# An Antibody on the Winged Surface of a Transcriptional Repressor

## The surface under the binder

The antibody in this study covered a patch built from the target's N-terminal tail, the helix that follows it, the end of a second helix with the short turn beyond, and a separate loop. The patch mixed positive charge, an exposed tryptophan, a single prominent acidic residue and several accessible backbone groups. The target was a transcriptional repressor from Methanomassiliicoccales, and the chain shown may be only one domain of it.

Target sequence: MNGKATRWTKQLKVIVDTIYESTNPMTADEVYHHAKEKLPNISLGTVYRNLNKLLAEGLISETNNNGVSLFFRHPFPNSTFECSRCHRLTSIPLDLNVLEMSRKIGMKIEKYSLHVVGTCKECESKCT

Starting antibody, heavy-chain and light-chain variable domains: VH: QVQLVQSGAELKKPGSSVKVSCKASGYTFLGYQMNWVKQAPGQGLEWIGRINPSNGNTHYNQDFKDKATLTVDKSTNTAYMELSSLRSEDTAVYYCARLDVFYLSDWGQGTLVTVSS VL: DIQMTQSPSTLSASVGDRVTITCKASENIDEFLSWYQQKPGKAPKLLIYGADKLQTGVPSRFSGSGSGTDFTLTISSLQPDDFATYYCGQNVDVPLTFGQGTKVEVK

A model of the two together, with the target as the first chain:
């Protein structure tokens, strides 16, 4: 597809930088709150429009996690914690020794993924 | 370390086509758009177009839309540029370059395409 | 299309000189301007992005300034390794466009 390219603006740059500085996939609301720190008058509508531009340019990616859209810079994290209530994802800082594991099982491991599910701190505090 | 390694020099006759490859390593191939730039002998830089490897979307310089075709092979982290209906003015060094948001951060070594009778 | 005009087209200088190259855009491009260095037979190399930000591994004698339409690349004390052709380029909008180049050569 050879659509019209997006012209760069200060707002677009702030939003892409917000996502790129995050280790976790982010919701539009999370992007909005971080973006307001640099652009106090930005609206949520403007954030959505810029997210759509960044998606169309392939500068960010989107995944839908149980009805919740999450935005991230490719690649998607190998190890994630999912909150079963809000469905936000947190990257797990996991450093698996794939070479040693391959040696132990006598088979070449080409990739791995880890997905754990629980209740995040934010959702936990709402119940207590 | 980011590396872009291009295919070797090509000597072509007018009317033929050529496919230049650009193999990427040292970064997440799907996360960056690949650009192609022409430099004719003794001349400056002219942008040909770019491709998004994640979805195959392209943007072409209007001057090249009927000349160049950009593709990718995700399985080999390789971008391709095919030039059709070659003419003598297509003689140039062609570069692939990785776009990091709004700047061309890393460049291939270049591929000389010579079109001669 | 956004036209990029560099000056001078050729500049003769000696080691130790302060060198200034200018680049003018035909319309406002904010800070979305990059500078590239190219030596004969080699690919271009990114020096400066975002008008004034130094790419990793580039010597601090290189600096960039400007915003809007007028931009400057400065080499504070020219070294033998700096004899090359320099290009500005905008990536704010397609087609991406470059200046005509400035060749910095030995005096």
């Amino acid at each position: 597809m050879n659509g019209k390219a997006t012209r760069w603006t200060k707002q677009l740059k702030v939003i892409v930088d917000t996502i790129y500085e995050s280790t976790n996939p982010m919701t539009a609301d999370e992007v909005y709150h971080h973006a307001k720190e640099k652009l106090p008058n930005i609206s949520l509508g403007t954030v959505y429009r810029n997210l759509n531009k960044l998606l169309a340019e392939g500068l960010i990616s989107e995944t839908n996690n149980n009805g919740v859209s999450l935005f991230f810079r490719h690649p998607f994290p190998n190890s994630t914690f999912e909150c079963s209530r809000c469905h936000r994802l947190t990257s797990i800082p996991l450093d698996l020794n794939v070479l040693e594991m391959s040696r132990k099982i006598g088979m070449k491991i080409e990739k791995y993924s880890l997905h754990v599910v629980g209740t995040c701190k934010e959702c936990e505090s709402k119940c207590t | 370390q980011v590396q872009l390694v291009q295919s070797g020099a090509e000597l072509k006759k007018p009317g033929s086509s050529v496919k230049v490859s650009c193999k990427a390593s040292g970064y997440t191939f799907l996360g960056y758009q690949m650009n192609w730039v022409k430099q004719a002998p003794g001349q400056g830089l002219e942008w040909i177009g770019r491709i998004n490897p994640s979805n195959g979307n392209t943007h072409y310089n209007q001057d090249f839309k009927d000349k160049a075709t950009l593709t990718v092979d995700k399985s080999t982290n390789t971008a391709y540029m095919e030039l059709s209906s070659l003419r003598s003015e297509d003689t140039a060094v062609y570069y692939c370059a990785r776009l990091d948001v709004f700047y061309l951060s890393d460049w291939g070594q270049g591929t000389l395409v010579t079109v001669s009778s | 299309d956004i036209q990029m005009t560099q000056s001078p087209s050729t500049l003769s200088a000696s080691v130790g000189d302060r060198v200034t190259i200018t680049c003018k855009a035909s319309e406002n491009i904010d800070e979305f301007l990059s500078w590239y260095q190219q030596k004969p037979g080699k690919a271009p190399k990114l020096l400066i992005y975002g008008a004034d930000k130094l790419q990793t591994g580039v010597p601090s004698r290189f600096s960039g300034s400007g915003s809007g339409t007028d931009f400057t690349l400065t080499i504070s004390s020219l070294q033998p390794d700096d004899f090359a052709t320099y290009y500005c380029g905008q990536n704010v909008d397609v087609p991406l466009t470059f200046g005509q180049g400035t060749k910095v050569e030995v005096k």

Residues are numbered sequentially along each chain. Every structure and every outcome described here was calculated from modelled interfaces; none was measured at the bench.

In the starting model the two chains divided the surface between them. The light chain sat on the target's tail: E27 and D93 formed salt bridges with target R7, while V92 and F32 packed on target W8. The heavy chain reached the second helix and the loops. Its R50 paired with target E57, its N52 bonded to the backbone of the same residue, and its first loop leaned on target R73 and H74. Heavy-chain V101 and F102 filled the middle, against W8, K13 and Y20 of the target.

## Heavy-chain loops beside E57 and H74

The first variant combined two heavy-chain substitutions, Q33→Y in the first loop and N57→W in the second. The modelled interface was essentially unchanged, so the starting design remained the current lead. Q33 had bonded to the backbone of target E57; Y33 bonded to E57 and also packed on L59. N57 had only grazed A56, whereas W57 spread over M1, G3, A56 and E57. The broad aromatic side chain gained much contact without a predicted gain, perhaps because contact with such a mobile-looking, mostly polar edge is worth little.

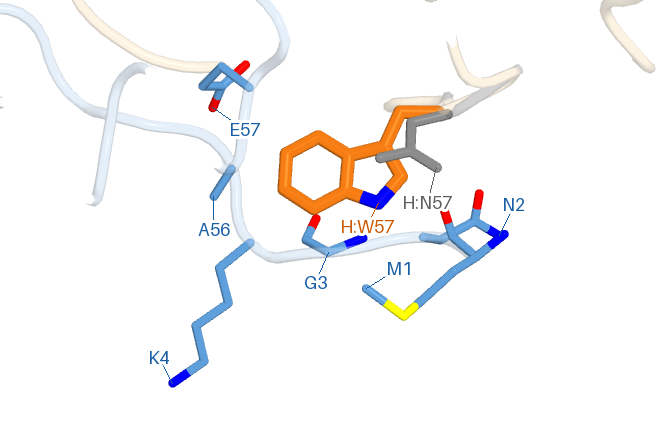
Heavy-chain N57→W near target residues M1, N2, G3, K4, A56 and E57, with the old side chain in gray, the new one in orange and the target in blue. Here and below, any dashes link polar atoms that lie close in one sampled model; the text counts only contacts that most of the models share.

Heavy-chain T28→H, at the edge of the first loop, was the next substitution. It left the prediction level with the current lead and was not carried forward. T28 had packed on target H74 and P75; H28 kept only P75. One weak contact at the rim was apparently dispensable.

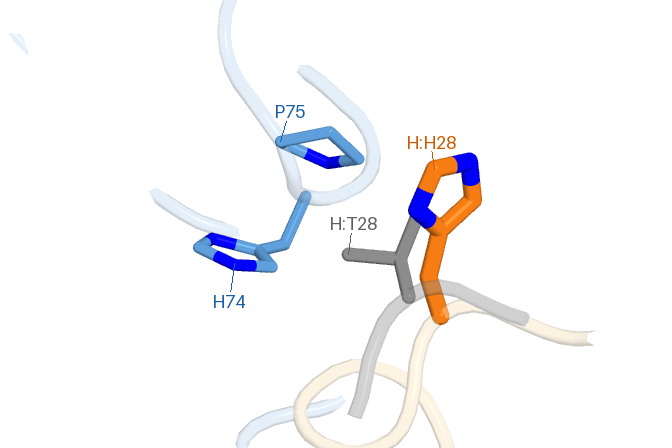
Heavy-chain T28→H beside target residues H74 and P75.

Two second-loop substitutions followed together, heavy-chain R50→F and T58→I. Again there was no clear change, and the lead stood. F50 gave up the salt bridge with target E57 and found no lasting partner. Meanwhile I58, through its backbone, bonded to the backbone of target G3, and neighboring N57 bonded to the backbone of A56. These new contacts may have offset the lost charge pair, though the paired edit cannot show it.

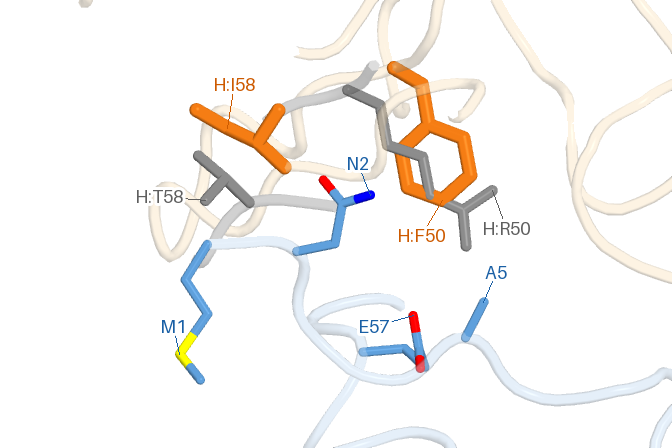
Heavy-chain T58→I and R50→F near target residues M1, N2, A5 and E57.

## Light-chain loops over R7 and W8

Attention now moves to light-chain V92, in the third loop, where the substitution was V92→D. The modelled interface deteriorated sharply, and the lead was kept. V92 had packed on target R7 and W8 while its backbone bonded to that of W8. With D92 the model no longer settled on a dependable arrangement. A charged side chain is a poor substitute for a nonpolar one against tryptophan, which probably outweighed any attraction to R7.

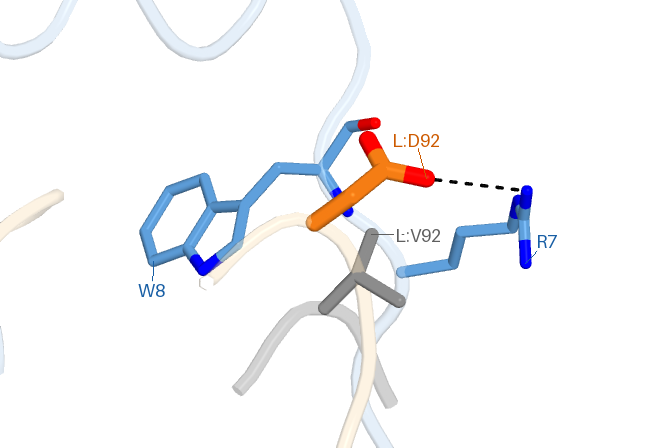
Light-chain V92→D beside target residues R7 and W8.

A variant carrying heavy-chain Y32→I and light-chain F32→W also brought a large predicted loss, so neither substitution was retained. Heavy-chain Y32 had packed on target R73 and bonded to it; light-chain F32 had packed on W8, T9 and K13. Neither replacement was placed reliably. Isoleucine cannot form the side-chain hydrogen bond that tyrosine can, and tryptophan is bulkier than phenylalanine, but the shares of the two changes could not be separated.

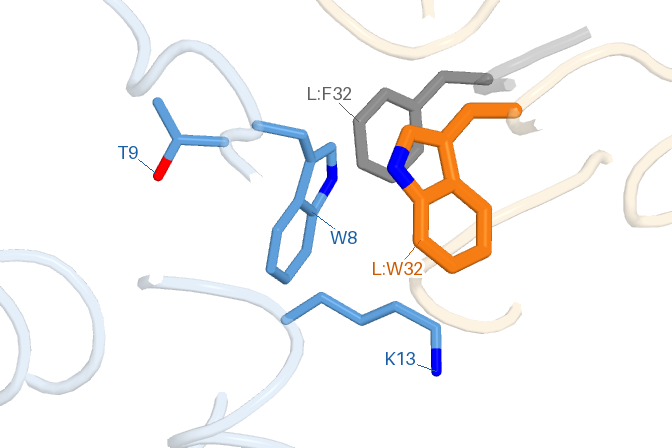
Light-chain F32→W near target residues W8, T9 and K13.

Light-chain F32→Y then tested that position alone. The modelled interface deteriorated plainly, though less than in the preceding pair, and F32 stayed in the lead. Y32 packed on target K10 and K13 but let go of W8 and T9. New packing by heavy-chain Q33 on L59 and V101 on V16 did not make up for this. The added hydroxyl probably made the ring less suited to a nonpolar place beside W8.

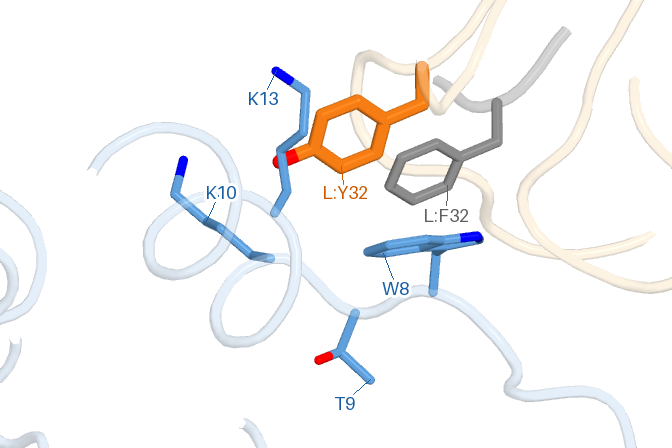
Light-chain F32→Y near target residues W8, T9, K10 and K13.

The next variant joined light-chain E27→D to light-chain V92→L. It gave a clear predicted loss, and the lead was unchanged. L92 preserved every listed contact of V92 with target R7 and W8. D27, however, lost the salt bridge with R7, and the backbone hydrogen bond from N28 to R7 disappeared as well. Aspartate's shorter side chain may have fallen short of the arginine, although a cost from the larger L92 could not be excluded.

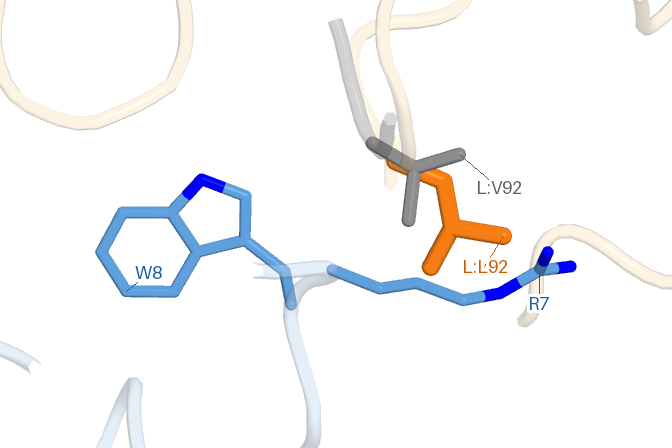
Light-chain V92→L against target residues R7 and W8.

Light-chain E31→D was then paired with V92→F. This time the predicted loss was large, and both substitutions were dropped. F92 still packed on target R7 and W8 and kept its backbone bond to W8. E31 had merely brushed K13, and D31 lost even that; the N28 backbone bond to R7 was missing again. The surviving contacts do not explain so large a decline. Excess bulk at position 92 is a possible cause, but the pairing leaves it unproven.

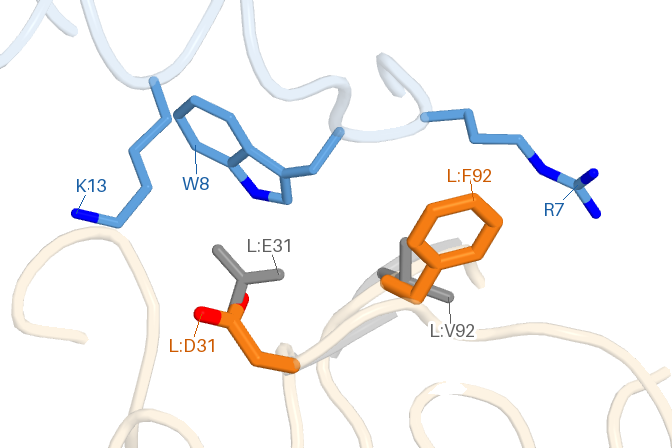
Light-chain V92→F and E31→D near target residues R7, W8 and K13.

## The heavy-chain second loop and its neighbors

Back on the heavy chain, the substitution N55→I was made at the tip of the second loop. The modelled interface improved, and this variant became the current lead. N55 had scarcely met target A56, while I55 packed on G58. A nonpolar side chain probably suited this turn better than an amide with no hydrogen bond to make.

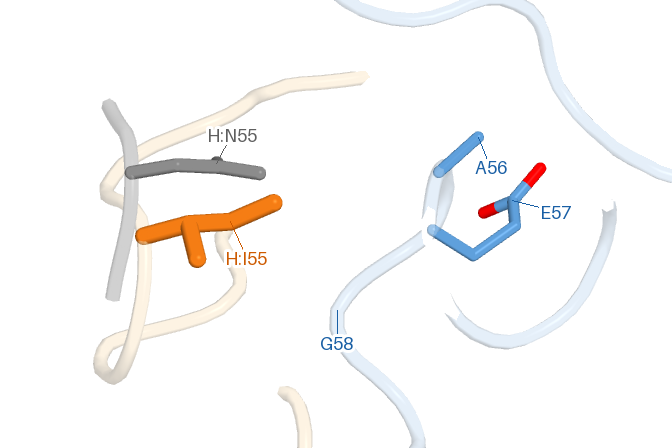
Heavy-chain N55→I near target residues A56, E57 and G58.

On that new lead, heavy-chain T58→I was combined with light-chain N91→T. The prediction held steady, and neither substitution was adopted. I58 lost the hydrogen bond that T58 had made to target N2 and only skimmed that residue. N91 and T91 alike had slight contact with W8. The bond to N2 therefore seemed to contribute little, unless the change at position 91 masked its loss.

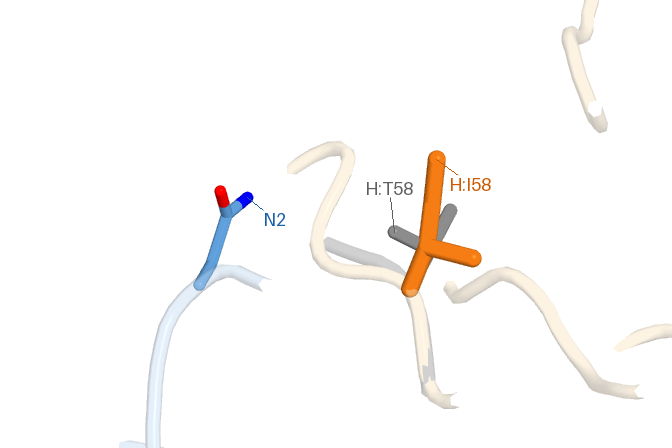
Heavy-chain T58→I beside target residue N2.

Heavy-chain N57→K and F102→V came next, in the second and third loops. Together they brought a predicted gain and became part of the lead. N57 had touched target A56 and E57 only lightly; K57 bonded to the backbone of A56 and formed a salt bridge with E57. V102 packed on W8, where F102 had packed on K13, and neighboring V101 now packed on K13. Light-chain E31 also packed on K10. Opposite charges make K57 an attractive explanation, but the two substitutions were never tested apart here.

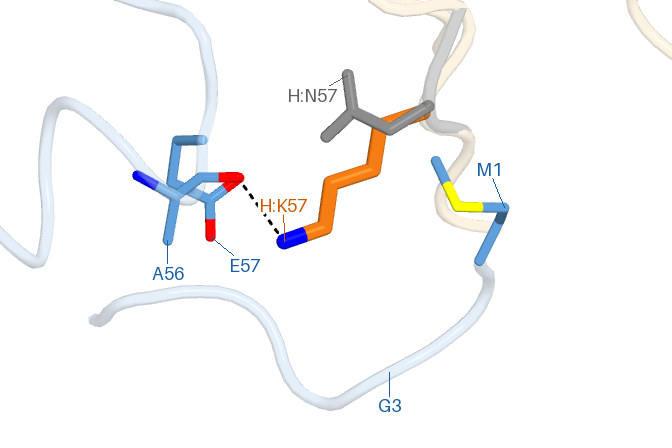
Heavy-chain N57→K near target residues M1, G3, A56 and E57.

Heavy-chain Q33→M left the modelled interface about where it was, and Q33 remained in the lead. In this lead Q33 packed on target L59, and M33 did the same. With the same contact kept, a neutral result is unsurprising; the less polar side chain offered no evident advantage.

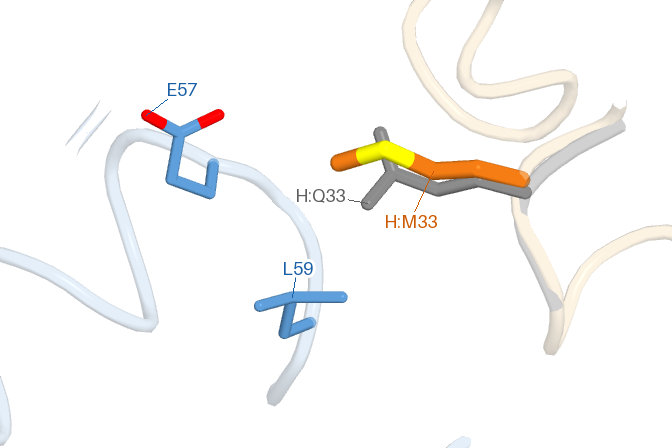
Heavy-chain Q33→M near target residues E57 and L59.

A variant with heavy-chain S54→L and light-chain N28→R produced another predicted gain, and both substitutions entered the lead. S54 had hardly reached target G58, whereas L54 packed on H74. On the light chain, R28 kept the backbone hydrogen bond to R7 that N28 had made. Light-chain D30 and E31 lost their packing on K10. The larger nonpolar side chain at position 54 probably helped by covering H74, but the pair did not prove it.

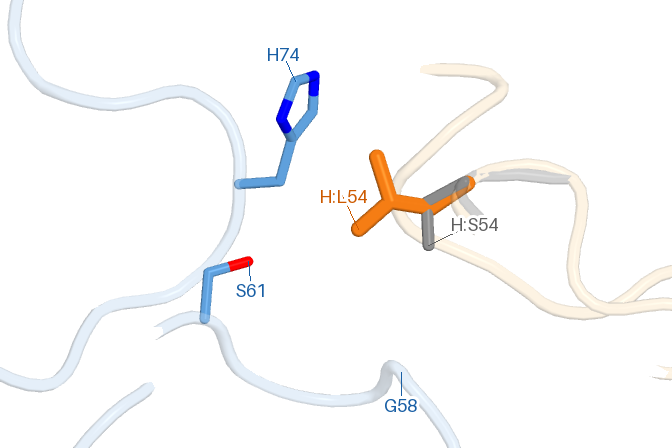
Heavy-chain S54→L near target residues G58, S61 and H74.

## The center, around W8 and K13

Heavy-chain V101→G and light-chain F32→L altered both chains where they meet over the target's first helix. The modelled interface deteriorated, and the lead was kept. V101 had packed on target W8, K13 and Y20, while G101 only brushed W8. L32 retained K13 but lost W8 and T9. Both changes removed nonpolar surface from around the tryptophan, which fits the predicted loss without dividing it between them.

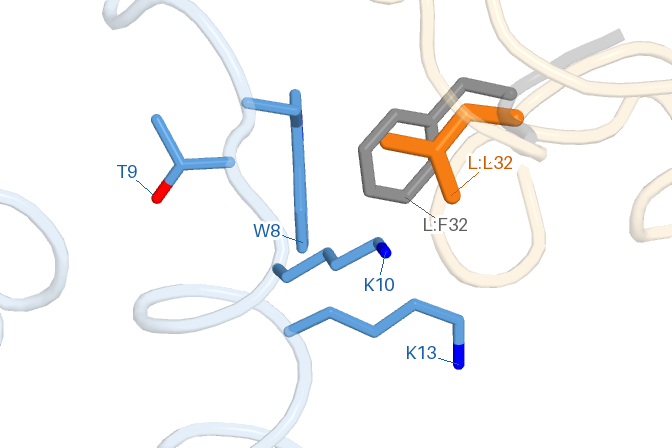
Light-chain F32→L near target residues W8, T9, K10 and K13.

## The turn from E57 to L59

Heavy-chain N52→Y was the following substitution, and it too caused a predicted loss, so N52 stayed. N52 had bonded to the backbone of target E57 and G58. Y52 kept the bond to G58 and packed on G58 and L59, but the bond to E57 was gone. Nearby, Q33 lost its packing on L59, I55 its packing on G58, and H59 its hydrogen bond to E57. The bulkier side chain seemingly displaced more than it added.

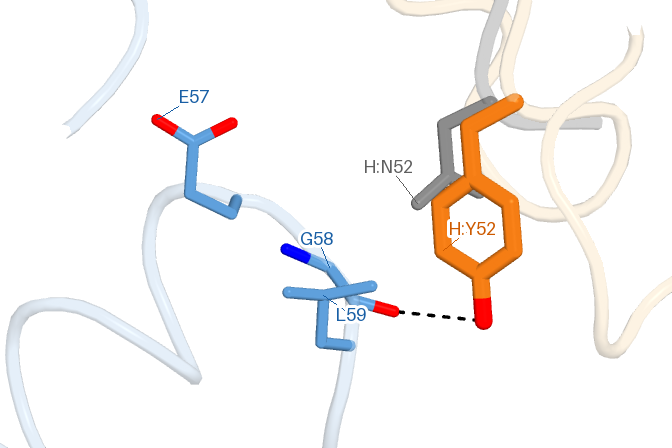
Heavy-chain N52→Y near target residues E57, G58 and L59.

Heavy-chain R50→Y and K57→V were then introduced together. The outcome was a near match for the current lead, which was retained. By this stage R50 barely met target A5; Y50 bonded to E57. V57 packed on N2 but gave up K57's salt bridge with E57 and its bond to the backbone of A56. H59 also lost its bond to the backbone of G3, while V102 gained packing on K13. The new bond from Y50 may have compensated for the missing lysine.

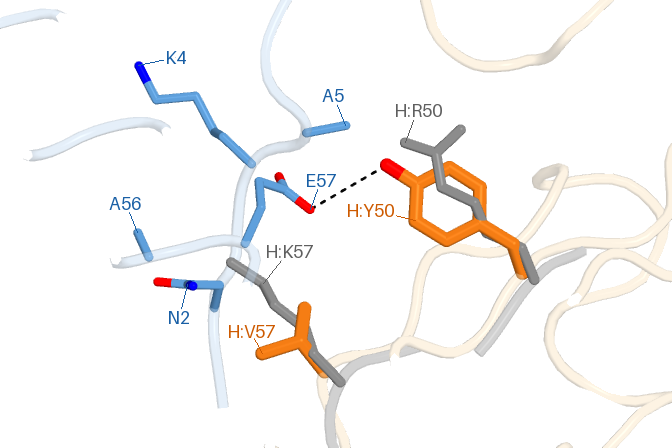
Heavy-chain K57→V and R50→Y near target residues N2, K4, A5, A56 and E57.

## The light-chain first loop beside R7

Light-chain R28→A returned to a position altered earlier. No meaningful change was predicted, and R28 stayed in the lead. Both residues made the same backbone hydrogen bond to target R7. Since that bond does not depend on the side chain, the arginine side chain appeared to add little.

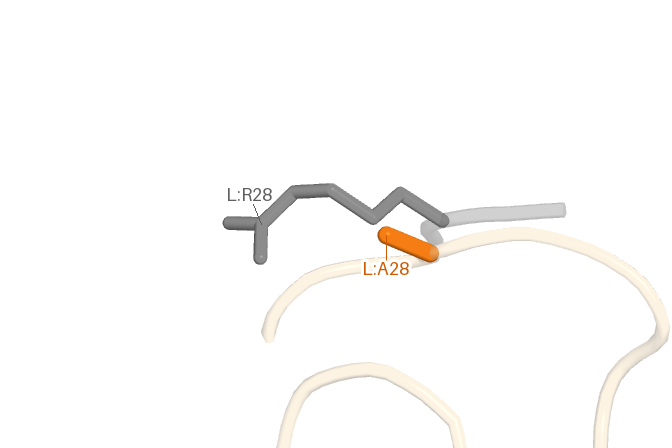
Light-chain R28→A, where no target residue lies close enough to be drawn.

## The resulting design

The overall best was the lead carrying heavy-chain S54→L, N55→I, N57→K and F102→V with light-chain N28→R. Its modelled interface was far better than that of the starting design, and its predicted arrangement was confident.

Final antibody, heavy-chain and light-chain variable domains: VH: QVQLVQSGAELKKPGSSVKVSCKASGYTFLGYQMNWVKQAPGQGLEWIGRINPLIGKTHYNQDFKDKATLTVDKSTNTAYMELSSLRSEDTAVYYCARLDVVYLSDWGQGTLVTVSS VL: DIQMTQSPSTLSASVGDRVTITCKASERIDEFLSWYQQKPGKAPKLLIYGADKLQTGVPSRFSGSGSGTDFTLTISSLQPDDFATYYCGQNVDVPLTFGQGTKVEVK

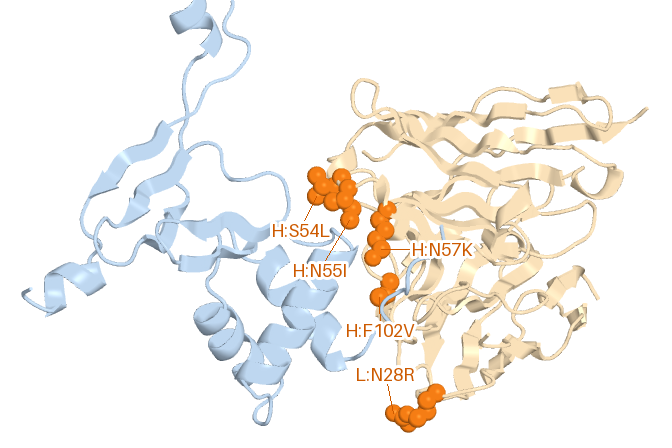
The whole final complex, with the target in pale blue, the binder in pale orange and the side chains that differ from the start as orange spheres.

## What this target wants from a binder

The predictions favored a nonpolar center over target W8. Light-chain F32 was the clearest requirement: tyrosine alone weakened the modelled interface, and tryptophan and leucine accompanied losses in paired variants. Light-chain V92 also looked best left as a compact nonpolar residue. Aspartate there was strongly disfavored, while the warnings against leucine and phenylalanine are less certain because each came with a second change. Heavy-chain V101 probably belongs to the same center, though its replacement by glycine was tested only alongside another substitution.

Around target R7, acidic light-chain side chains fitted the charge. E27 and D93 both formed salt bridges in the final model; shortening E27 coincided with a loss, and D93 was not tested. Position 28 mattered, if at all, mainly through its backbone.

Along the turn from E57 to L59, the heavy chain was favored to keep N52, a small polar residue that bonds to the target's backbone, and to place a nonpolar residue at 55. Leucine at 54, over H74, was promising but unisolated. Lysine at 57 matched the charge of E57, yet it could be exchanged together with R50 at no predicted cost, so it is better seen as one good option than as a necessity. Heavy-chain positions 28, 33, 50 and 58 tolerated the changes tried, and offered little predicted return.

The broader lesson is that new contacts did not guarantee a better prediction. The large aromatic residues at heavy-chain 52 and 57 gained packing without a predicted gain. For this surface, the predictions favor preserving the nonpolar fit around W8, matching charge at R7 and E57, and adding modest nonpolar side chains where the second heavy-chain loop meets G58 and H74.